Antibody Fv design against an HTH LytTR-type domain-containing protein

The target was an HTH LytTR-type domain-containing protein from Halalkalibacterium halodurans.

Target sequence: MKIPAVDSKGNVTLIDHEDILYIVTKIEKVYIHTADEACTPVRTLKEFESLLAQYGFERLDKSNVTNIGQIKYFDRRRRVAYFDKDKKGKWVGVSRRNMQKIRDQWFY

Starting Fv, numbered sequentially along each chain (residues without a VH or VL label belong to the target): VH: QVQLVQSGAEVKKPGSSVKVSCKASGGNIGYYLYSWVRQAPGQGLEWMGGIFNGDGLRNYAQKFQGRVTITADESSAYMELSSLRSEDTAVYYCATLELFSPESDIMYWGQGTLVTVSS VL: DIQMTQSPSTLSASVGDRVTITCRASQNIKNNLAWYQQKPGKAPNLLIYKVSRLHTGVPSRFSGSGSGTEFTLTISSLQPDDLATYYCQQLDFTTTFGQGTKVEVK

Co-folded model of the target and the binder:
Amino acid sequence: MKIPAVDSKGNVTLIDHEDILYIVTKIEKVYIHTADEACTPVRTLKEFESLLAQYGFERLDKSNVTNIGQIKYFDRRRRVAYFDKDKKGKWVGVSRRNMQKIRDQWFY
Amino acid sequence: QVQLVQSGAEVKKPGSSVKVSCKASGGNIGYYLYSWVRQAPGQGLEWMGGIFNGDGLRNYAQKFQGRVTITADESSAYMELSSLRSEDTAVYYCATLELFSPESDIMYWGQGTLVTVSS
Amino acid sequence: DIQMTQSPSTLSASVGDRVTITCRASQNIKNNLAWYQQKPGKAPNLLIYKVSRLHTGVPSRFSGSGSGTEFTLTISSLQPDDLATYYCQQLDFTTTFGQGTKVEVK
């Protein structure tokens, strides 16, 4: 699935859903995060939840829709999911009620 | 499958403008990228610009800034090139990509429109 | 911004030969790479999308490989119908094409 967006330089681009780590709302704006970019799309977070559910995206709290297949590590104490095993990169928060969506393989 | 049918060939004088149309049919109802690509005789493929048919977000190649205008409605896209020169003689293609779709990796092309610019 | 460089520009081969065409991107384009075949007077015809996926109706002698910045189109056994110009494409809003590779018969 290709998603139209504007990148951090103001250029119009297409994002493949396979490259998306998570989508967040921040100060009433939606941002699509890939490994090295944050882009602004033309859809709402709720629309992305519906569109991307078929590809394993889940809402992990009120503010995000996360690509579950891209999670590499979960910190249980902080309730934070990382997309790199070194825990140095991008991350999302997970609310208590969404903890059942977290897989055992991510605790190691 | 979406099919793209372009307007007929045109012969133009230097300094004039041309508007090429591209009509889509047979595709899913949805949000599409329309791209315009030209090919001069014996040359490669050159991107000119594109537009999203839903919100009208568009951009142009720097080479054509100020001379090209791309517009779209729900089933058609249009490209207008002004201040024509002889080096603008080319086949002009429209192409489309369905967005927000599992099939967003396959671009469909129109048959091409020959624009000849001669004195 | 992204440059796509094909090599060779022209290739002469015999029917039955294995043909290899390369395409290099100036930046990482991940797997957003397609290959097209174009015959004179015709629109480009999609062969391969997403680096290695054959478009419907494309013969299995065509294959694609690569990732990131370097990509390859291979024709395992060249046929007369394969004589054409081949283009790589970086699929994005600003779509960029290689300069083309013309395949000719010896």

All structures and effects on binding described here were computational predictions, not measurements.

The first step changed VH serine 104 to leucine, VL lysine 30 to tyrosine and VL lysine 50 to arginine, and was predicted to be strongly deleterious. In the starting design, VH Ser104 hydrogen-bonded to the Lys2 backbone, VL Lys30 lay against Asp19, and VL Lys50 formed salt bridges with Asp16 and Glu18. The variant could not be placed reliably, leaving the cause unclear.

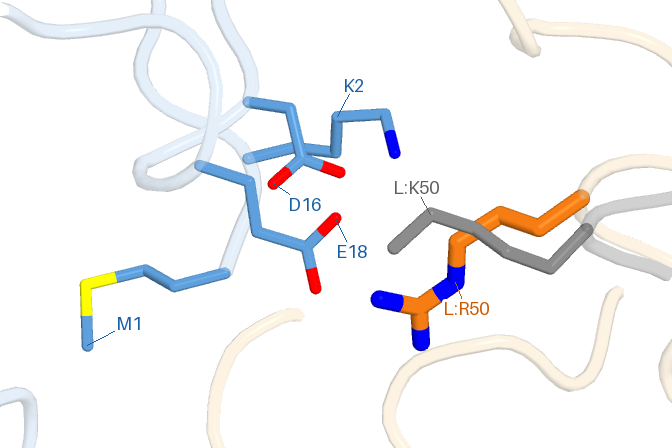
VL lysine 50 to arginine near Lys2, Asp16 and Glu18, overlaid on the earlier pose, with the old side chain gray, the new one orange and the target blue. The close-ups each come from a single predicted structure, whose polar contacts are dashed; a bond that most other predictions lack is treated as absent in the text.

Mutating VH aspartate 55 to glutamate and VL threonine 94 to isoleucine was predicted to be neutral. The longer VH Glu55 reached Val42, and VL Ile94 grazed Val12. However, VH Phe52 left Val12 and Leu14, and VL Asp92 lost its hydrogen bond to Thr13, so gains and losses may have cancelled. The starting design remained the baseline.

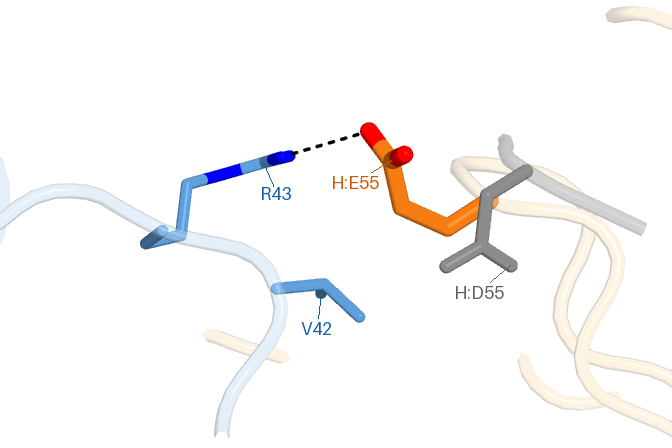
VH aspartate 55 to glutamate beside Val42 and Arg43.

With VH leucine 57 to methionine, leucine 99 to phenylalanine and phenylalanine 100 to glycine, computed binding fell sharply, and no dependable complex emerged. VH Leu57 had covered Val12, and VH Leu99 had covered Pro4 and Leu14. In CDR-H3, the VH Phe100 ring had sat among Ile3, Pro4, Val42, Arg43, Phe48 and Leu51. Glycine would leave that largely hydrophobic site empty, a plausible cause.

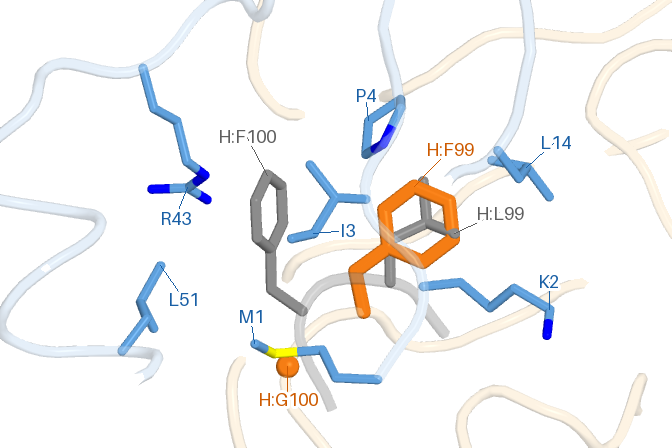
VH phenylalanine 100 to glycine and leucine 99 to phenylalanine, with Ile3, Pro4, Leu14 and Leu51.

The next step, VH serine 101 to threonine and aspartate 105 to glutamate, underperformed in silico. VH Glu105 kept both the salt bridge to Lys2 and the unfavorable proximity to Asp16, while VH Thr101 stayed peripheral. Neither offered an obvious gain, and VH Phe52 again lost Val12 and Leu14.

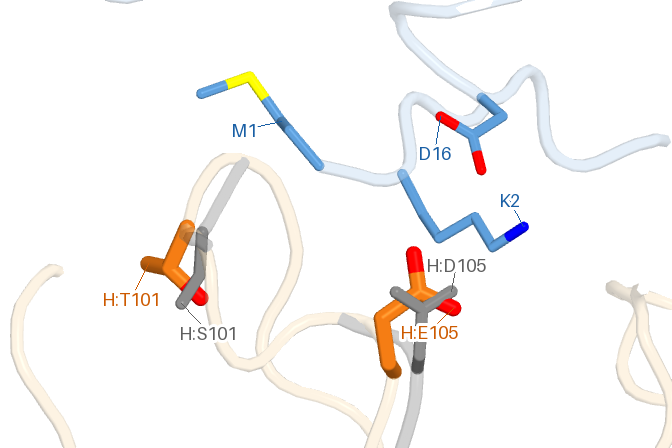
VH aspartate 105 to glutamate and serine 101 to threonine, near Met1, Lys2 and Asp16.

Changing VH tyrosine 31 to leucine and phenylalanine 100 to tyrosine was predicted to strengthen binding greatly, and both entered the baseline. VH Tyr100 kept the backbone hydrogen bond with Lys2 and the packing against Ile3, Pro4, Arg43 and Leu51, but not Val42 or Phe48. VH Leu31 gave up Pro4 and Val42, while VH Asn59 gained Val12 and VL Phe93 gained Leu14. The added hydroxyl may suit a site bordered by Arg43, though no new hydrogen bond appeared and the two mutations were not separated.

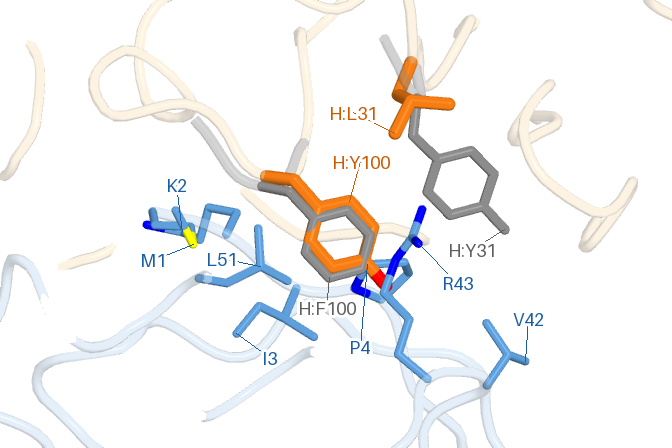
VH phenylalanine 100 to tyrosine and tyrosine 31 to leucine, with Ile3, Pro4, Val42, Arg43 and Leu51.

VH tyrosine 100 to aspartate, paired with VH serine 104 to tryptophan, sent computed binding far down and left the pose uncertain. Aspartate put a short, charged group where a ring had met Ile3, Pro4 and Leu51, which was probably costly. Tryptophan also removed the serine that had bonded to Lys2.

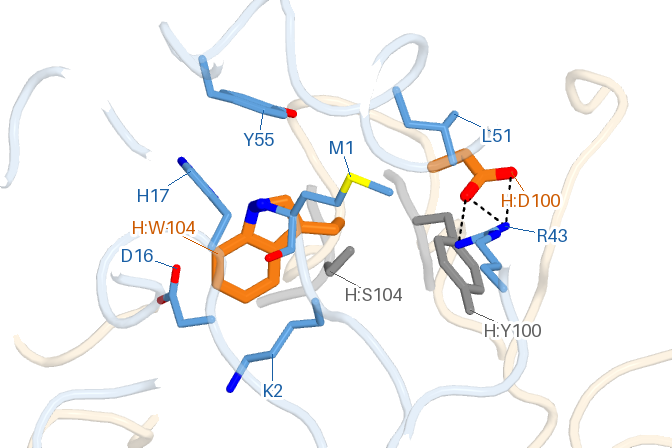
VH tyrosine 100 to aspartate and serine 104 to tryptophan, with Met1, Lys2, Arg43 and Leu51.

VH serine 101 to tryptophan and serine 104 to tyrosine were together predicted to be highly deleterious. Both serines had lain by Met1 and Lys2, VH Ser101 only loosely. Two large rings may have crowded the target's N-terminus, but there was no trustworthy pose to confirm it.

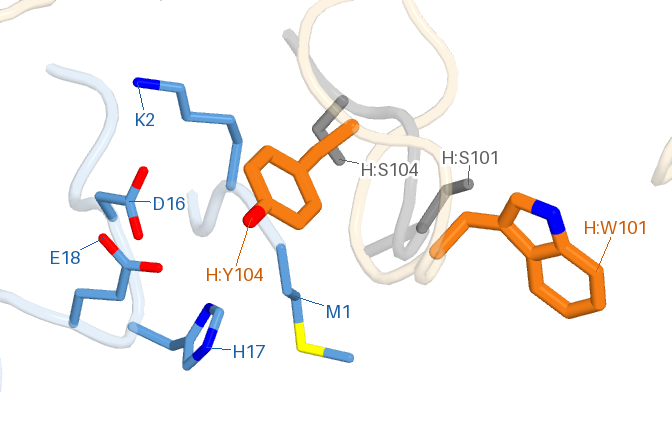
VH serine 104 to tyrosine and serine 101 to tryptophan, near Met1, Lys2 and Asp16.

A step combining VH tyrosine 100 to phenylalanine, VL valine 51 to alanine and VL threonine 94 to serine underperformed by a wide margin in silico. VH Phe100 retained the tyrosine's contacts and regained Phe48, VL Ala51 made no lasting contact, and VL Ser94 only brushed Val12. These contacts did not explain the drop.

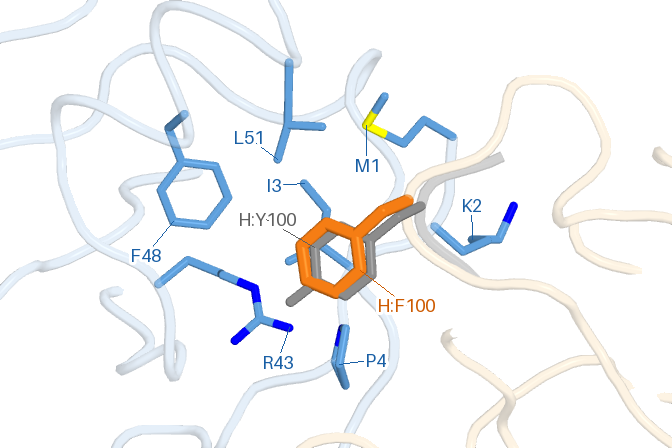
VH tyrosine 100 to phenylalanine among Ile3, Pro4, Arg43, Phe48 and Leu51.

Computed binding went up with VH aspartate 55 to glutamate, VH serine 101 to valine and VL arginine 53 to serine, and all three joined the baseline. In CDR-H2, the extra methylene of VH Glu55 brought it against Val42. VH Val101 remained marginal, and VL Ser53 gave up a salt bridge to Glu18, which therefore seemed dispensable. Since VH Glu55 had also featured in a neutral step, it could not take the credit alone.

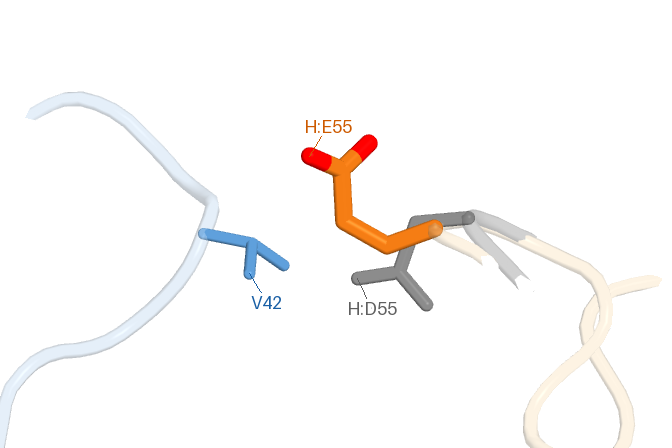
VH aspartate 55 to glutamate next to Val42.

Reverting VH tyrosine 100 to phenylalanine and valine 101 to serine was predicted to weaken binding. Both positions kept the same target neighbors, so the contacts offered no explanation. The hydroxyl, or valine's effect on loop shape, may have mattered.

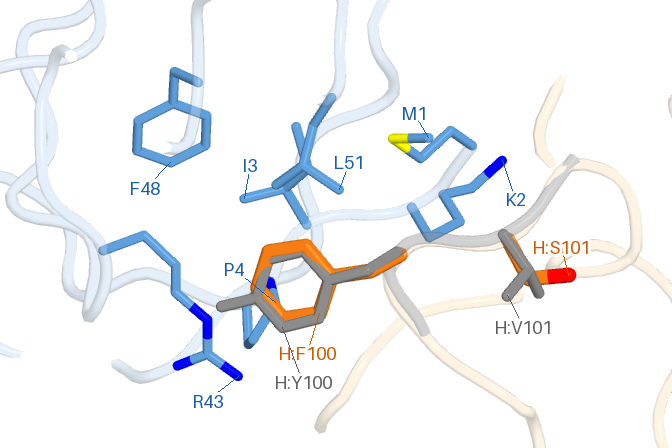
VH tyrosine 100 to phenylalanine and valine 101 to serine, with Met1, Lys2, Pro4 and Arg43.

VH serine 104 to arginine, VL lysine 50 to glutamine and VL phenylalanine 93 to lysine lowered computed binding steeply. VH Arg104 lost hold of Met1 and Lys2, and uncharged VL Gln50 lost the salt bridges to Asp16 and Glu18. VL Lys93 made backbone hydrogen bonds but no longer covered Val12, Thr13 and Leu14 as the ring had. VL Asp92 also lost its bonds to that strand, suggesting a broadly loosened VL contact.

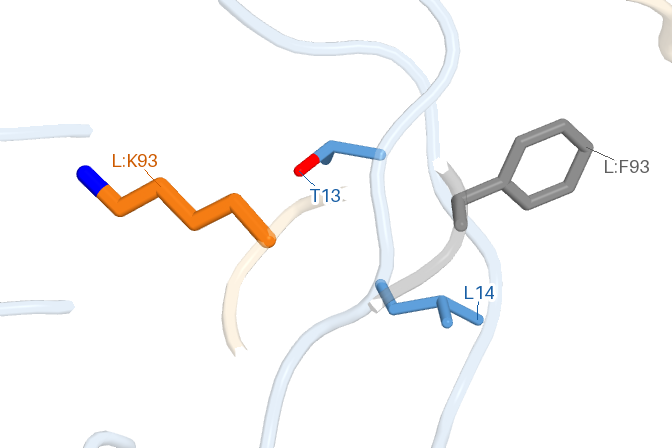
VL phenylalanine 93 to lysine beside Thr13 and Leu14, with the old binder overlaid on the new pose.

The pairing of VH serine 104 to tyrosine with VL threonine 94 to isoleucine was predicted to be beneficial and became the baseline. VH Tyr104 made no stable target contact, whereas VL Ile94 now lay against Asn11. VH Asn59 gained a hydrogen bond to the Val12 backbone, VH Leu57 reached Pro4, and VH Asp105 packed against Lys2. The benefit may have come from this reseating. Tolerance of VH Tyr104 here cast suspicion on VH Trp101 in the earlier pairing, although the baseline had changed.

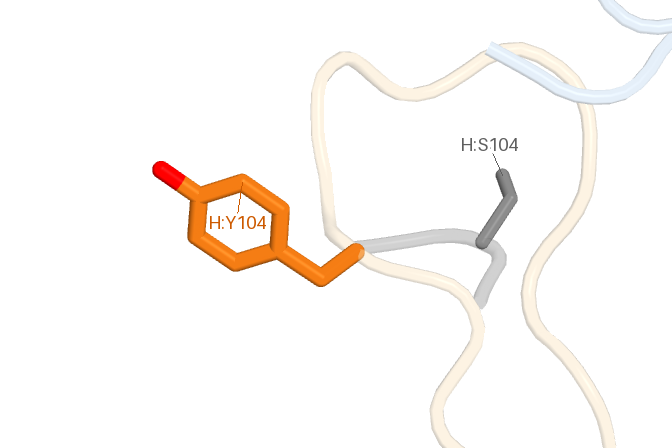
VH serine 104 to tyrosine, with the old binder overlaid on the new pose and no target residue close enough to draw.

Mutating VH leucine 31 to proline and proline 102 to isoleucine was predicted to weaken binding severely. VH Ile102 gained packing on Gln54 and VH Pro31 still skimmed Arg43, but VH Leu33 lost Leu14. Adding a proline to CDR-H1 and removing one from CDR-H3 may have disturbed the shape of either loop.

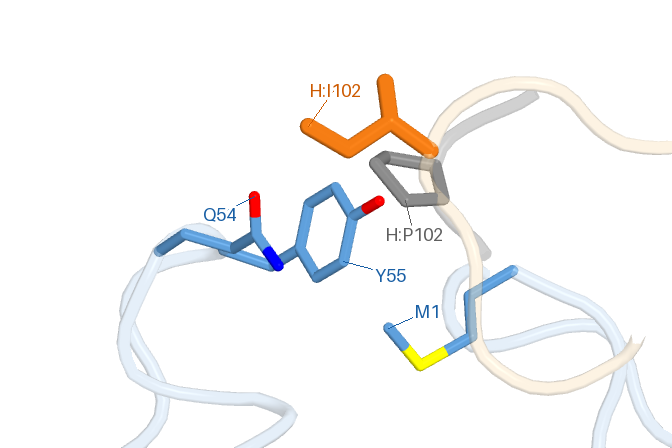
VH proline 102 to isoleucine near Met1, Gln54 and Tyr55.

VH asparagine 59 to glutamine, VH tyrosine 100 to arginine and VL isoleucine 94 to valine scored far below the baseline in silico. VH Gln59 added a hydrogen bond to Asn11, while the shorter VL Val94 lost that residue. VH Arg100 abandoned the tyrosine's site and only grazed Met1 and Tyr55, probably because a positive charge suited neither the hydrophobic residues nor Arg43.

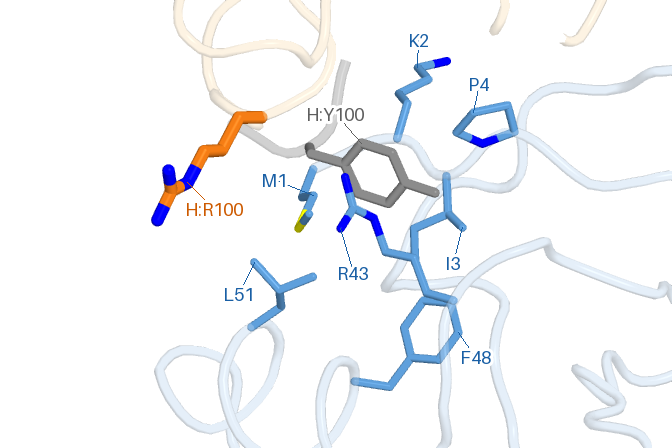
VH tyrosine 100 to arginine, with Met1, Ile3, Pro4, Arg43 and Leu51.

For VH tyrosine 100 to aspartate with VL lysine 30 to arginine, computed binding dropped heavily and no convincing pose was found. The VL mutation preserved the positive charge beside Asp19, so replacing the ring on Ile3, Pro4 and Leu51 with a carboxylate was the likelier cause.

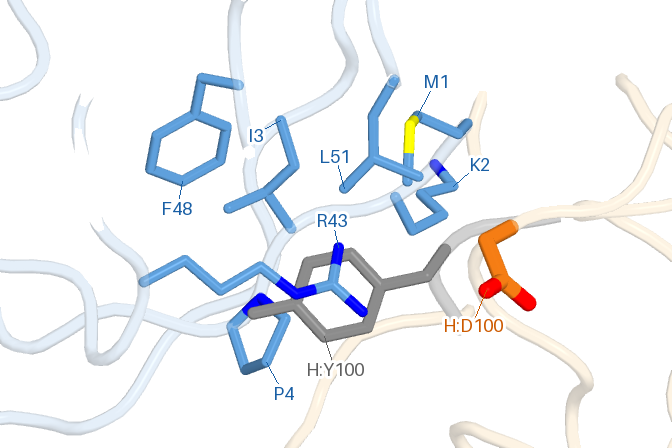
VH tyrosine 100 to aspartate, with Ile3, Pro4, Arg43 and Leu51.

VH tyrosine 100 to phenylalanine and valine 101 to serine, retried on the updated baseline, underperformed in silico. The ring's contacts were unchanged and VH Ser101 stayed at the edge, but VH Asn59 lost its packing and hydrogen bond with Val12. The effect may thus have been indirect.

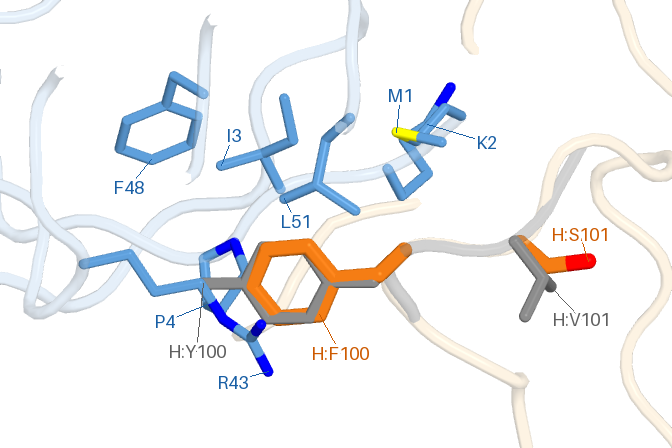
VH tyrosine 100 to phenylalanine and valine 101 to serine, with Met1, Lys2, Ile3 and Leu51.

Changing VH arginine 58 to asparagine, leucine 99 to glycine and tyrosine 100 to isoleucine was predicted to be very deleterious, with no reliable placement. VH Arg58 had hardly met the target, so the CDR-H3 mutations seemed more likely responsible. Glycine removed the side chain covering Pro4 and Leu14, and isoleucine, though hydrophobic, lacked the ring's length and flat face.

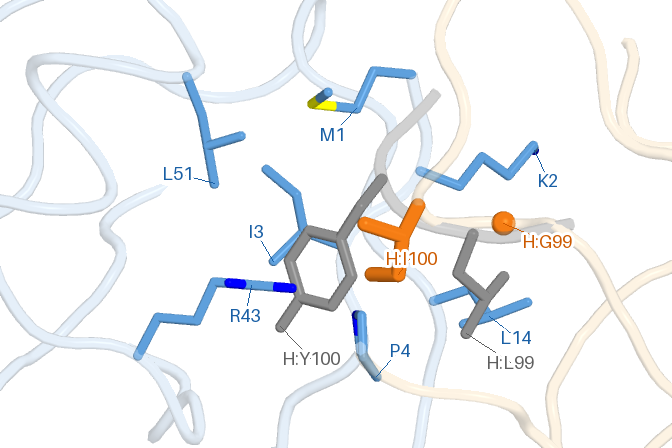
VH tyrosine 100 to isoleucine and leucine 99 to glycine, with Ile3, Pro4, Leu14 and Leu51.

With VH phenylalanine 52 to leucine and VL lysine 50 to arginine, computed binding went down. VH Leu52 still met Pro4, and VL Arg50 kept the salt bridges to Asp16 and Glu18. However, VH Leu33 lost Leu14, and VH Leu57 moved from Pro4 and Val12 to Val6, hinting that the larger ring had supported its neighbors.

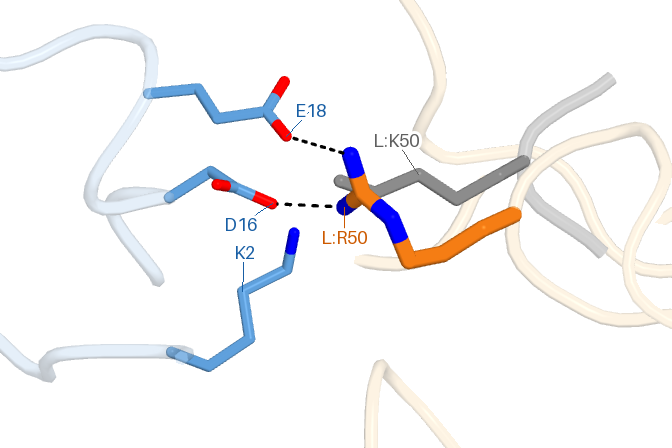
VL lysine 50 to arginine with Lys2, Asp16 and Glu18.

The best design carried VH Leu31, Glu55, Tyr100, Val101 and Tyr104 with VL Ser53 and Ile94. It far outperformed the starting Fv in silico, with a confidently modelled interface in which VH Glu55 also formed a salt bridge with Arg43.

Final sequence: VH: QVQLVQSGAEVKKPGSSVKVSCKASGGNIGLYLYSWVRQAPGQGLEWMGGIFNGEGLRNYAQKFQGRVTITADESSAYMELSSLRSEDTAVYYCATLELYVPEYDIMYWGQGTLVTVSS VL: DIQMTQSPSTLSASVGDRVTITCRASQNIKNNLAWYQQKPGKAPNLLIYKVSSLHTGVPSRFSGSGSGTEFTLTISSLQPDDLATYYCQQLDFITTFGQGTKVEVK

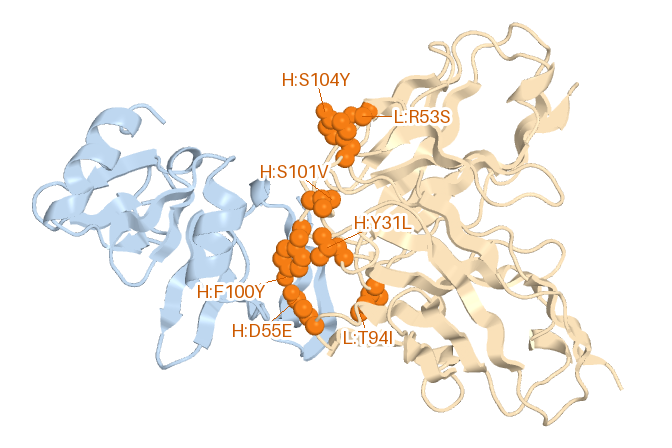
The final complex, with the target pale blue, the binder pale orange and side chains that differ from the start as orange spheres.

Overall, the predictions favored an aromatic ring at VH 100, preferably tyrosine, lying against Ile3, Pro4, Arg43 and Leu51 while its backbone bonded to Lys2. They also favored hydrophobic cover for the strand residues Pro4, Val12 and Leu14, supplied by VH Leu33, Phe52, Leu57 and Leu99 and VL Phe93. Around this core, VH Asn59 and VL Asp92 hydrogen-bonded to the target's backbone, VL Ile94 met Asn11, and charges were complementary: VH Asp105 with Lys2, VH Glu55 with Arg43, and VL Lys50 with Asp16 and Glu18.

The predictions disfavored variants with a charged or non-aromatic residue at VH 100, glycine or phenylalanine at VH 99, tryptophan at VH 101 or 104, proline changes at VH 31 and 102, or loss of the VL 50 charge and VL 93 ring. Because every step combined mutations, these preferences remain inferences, with VH 100 the best supported.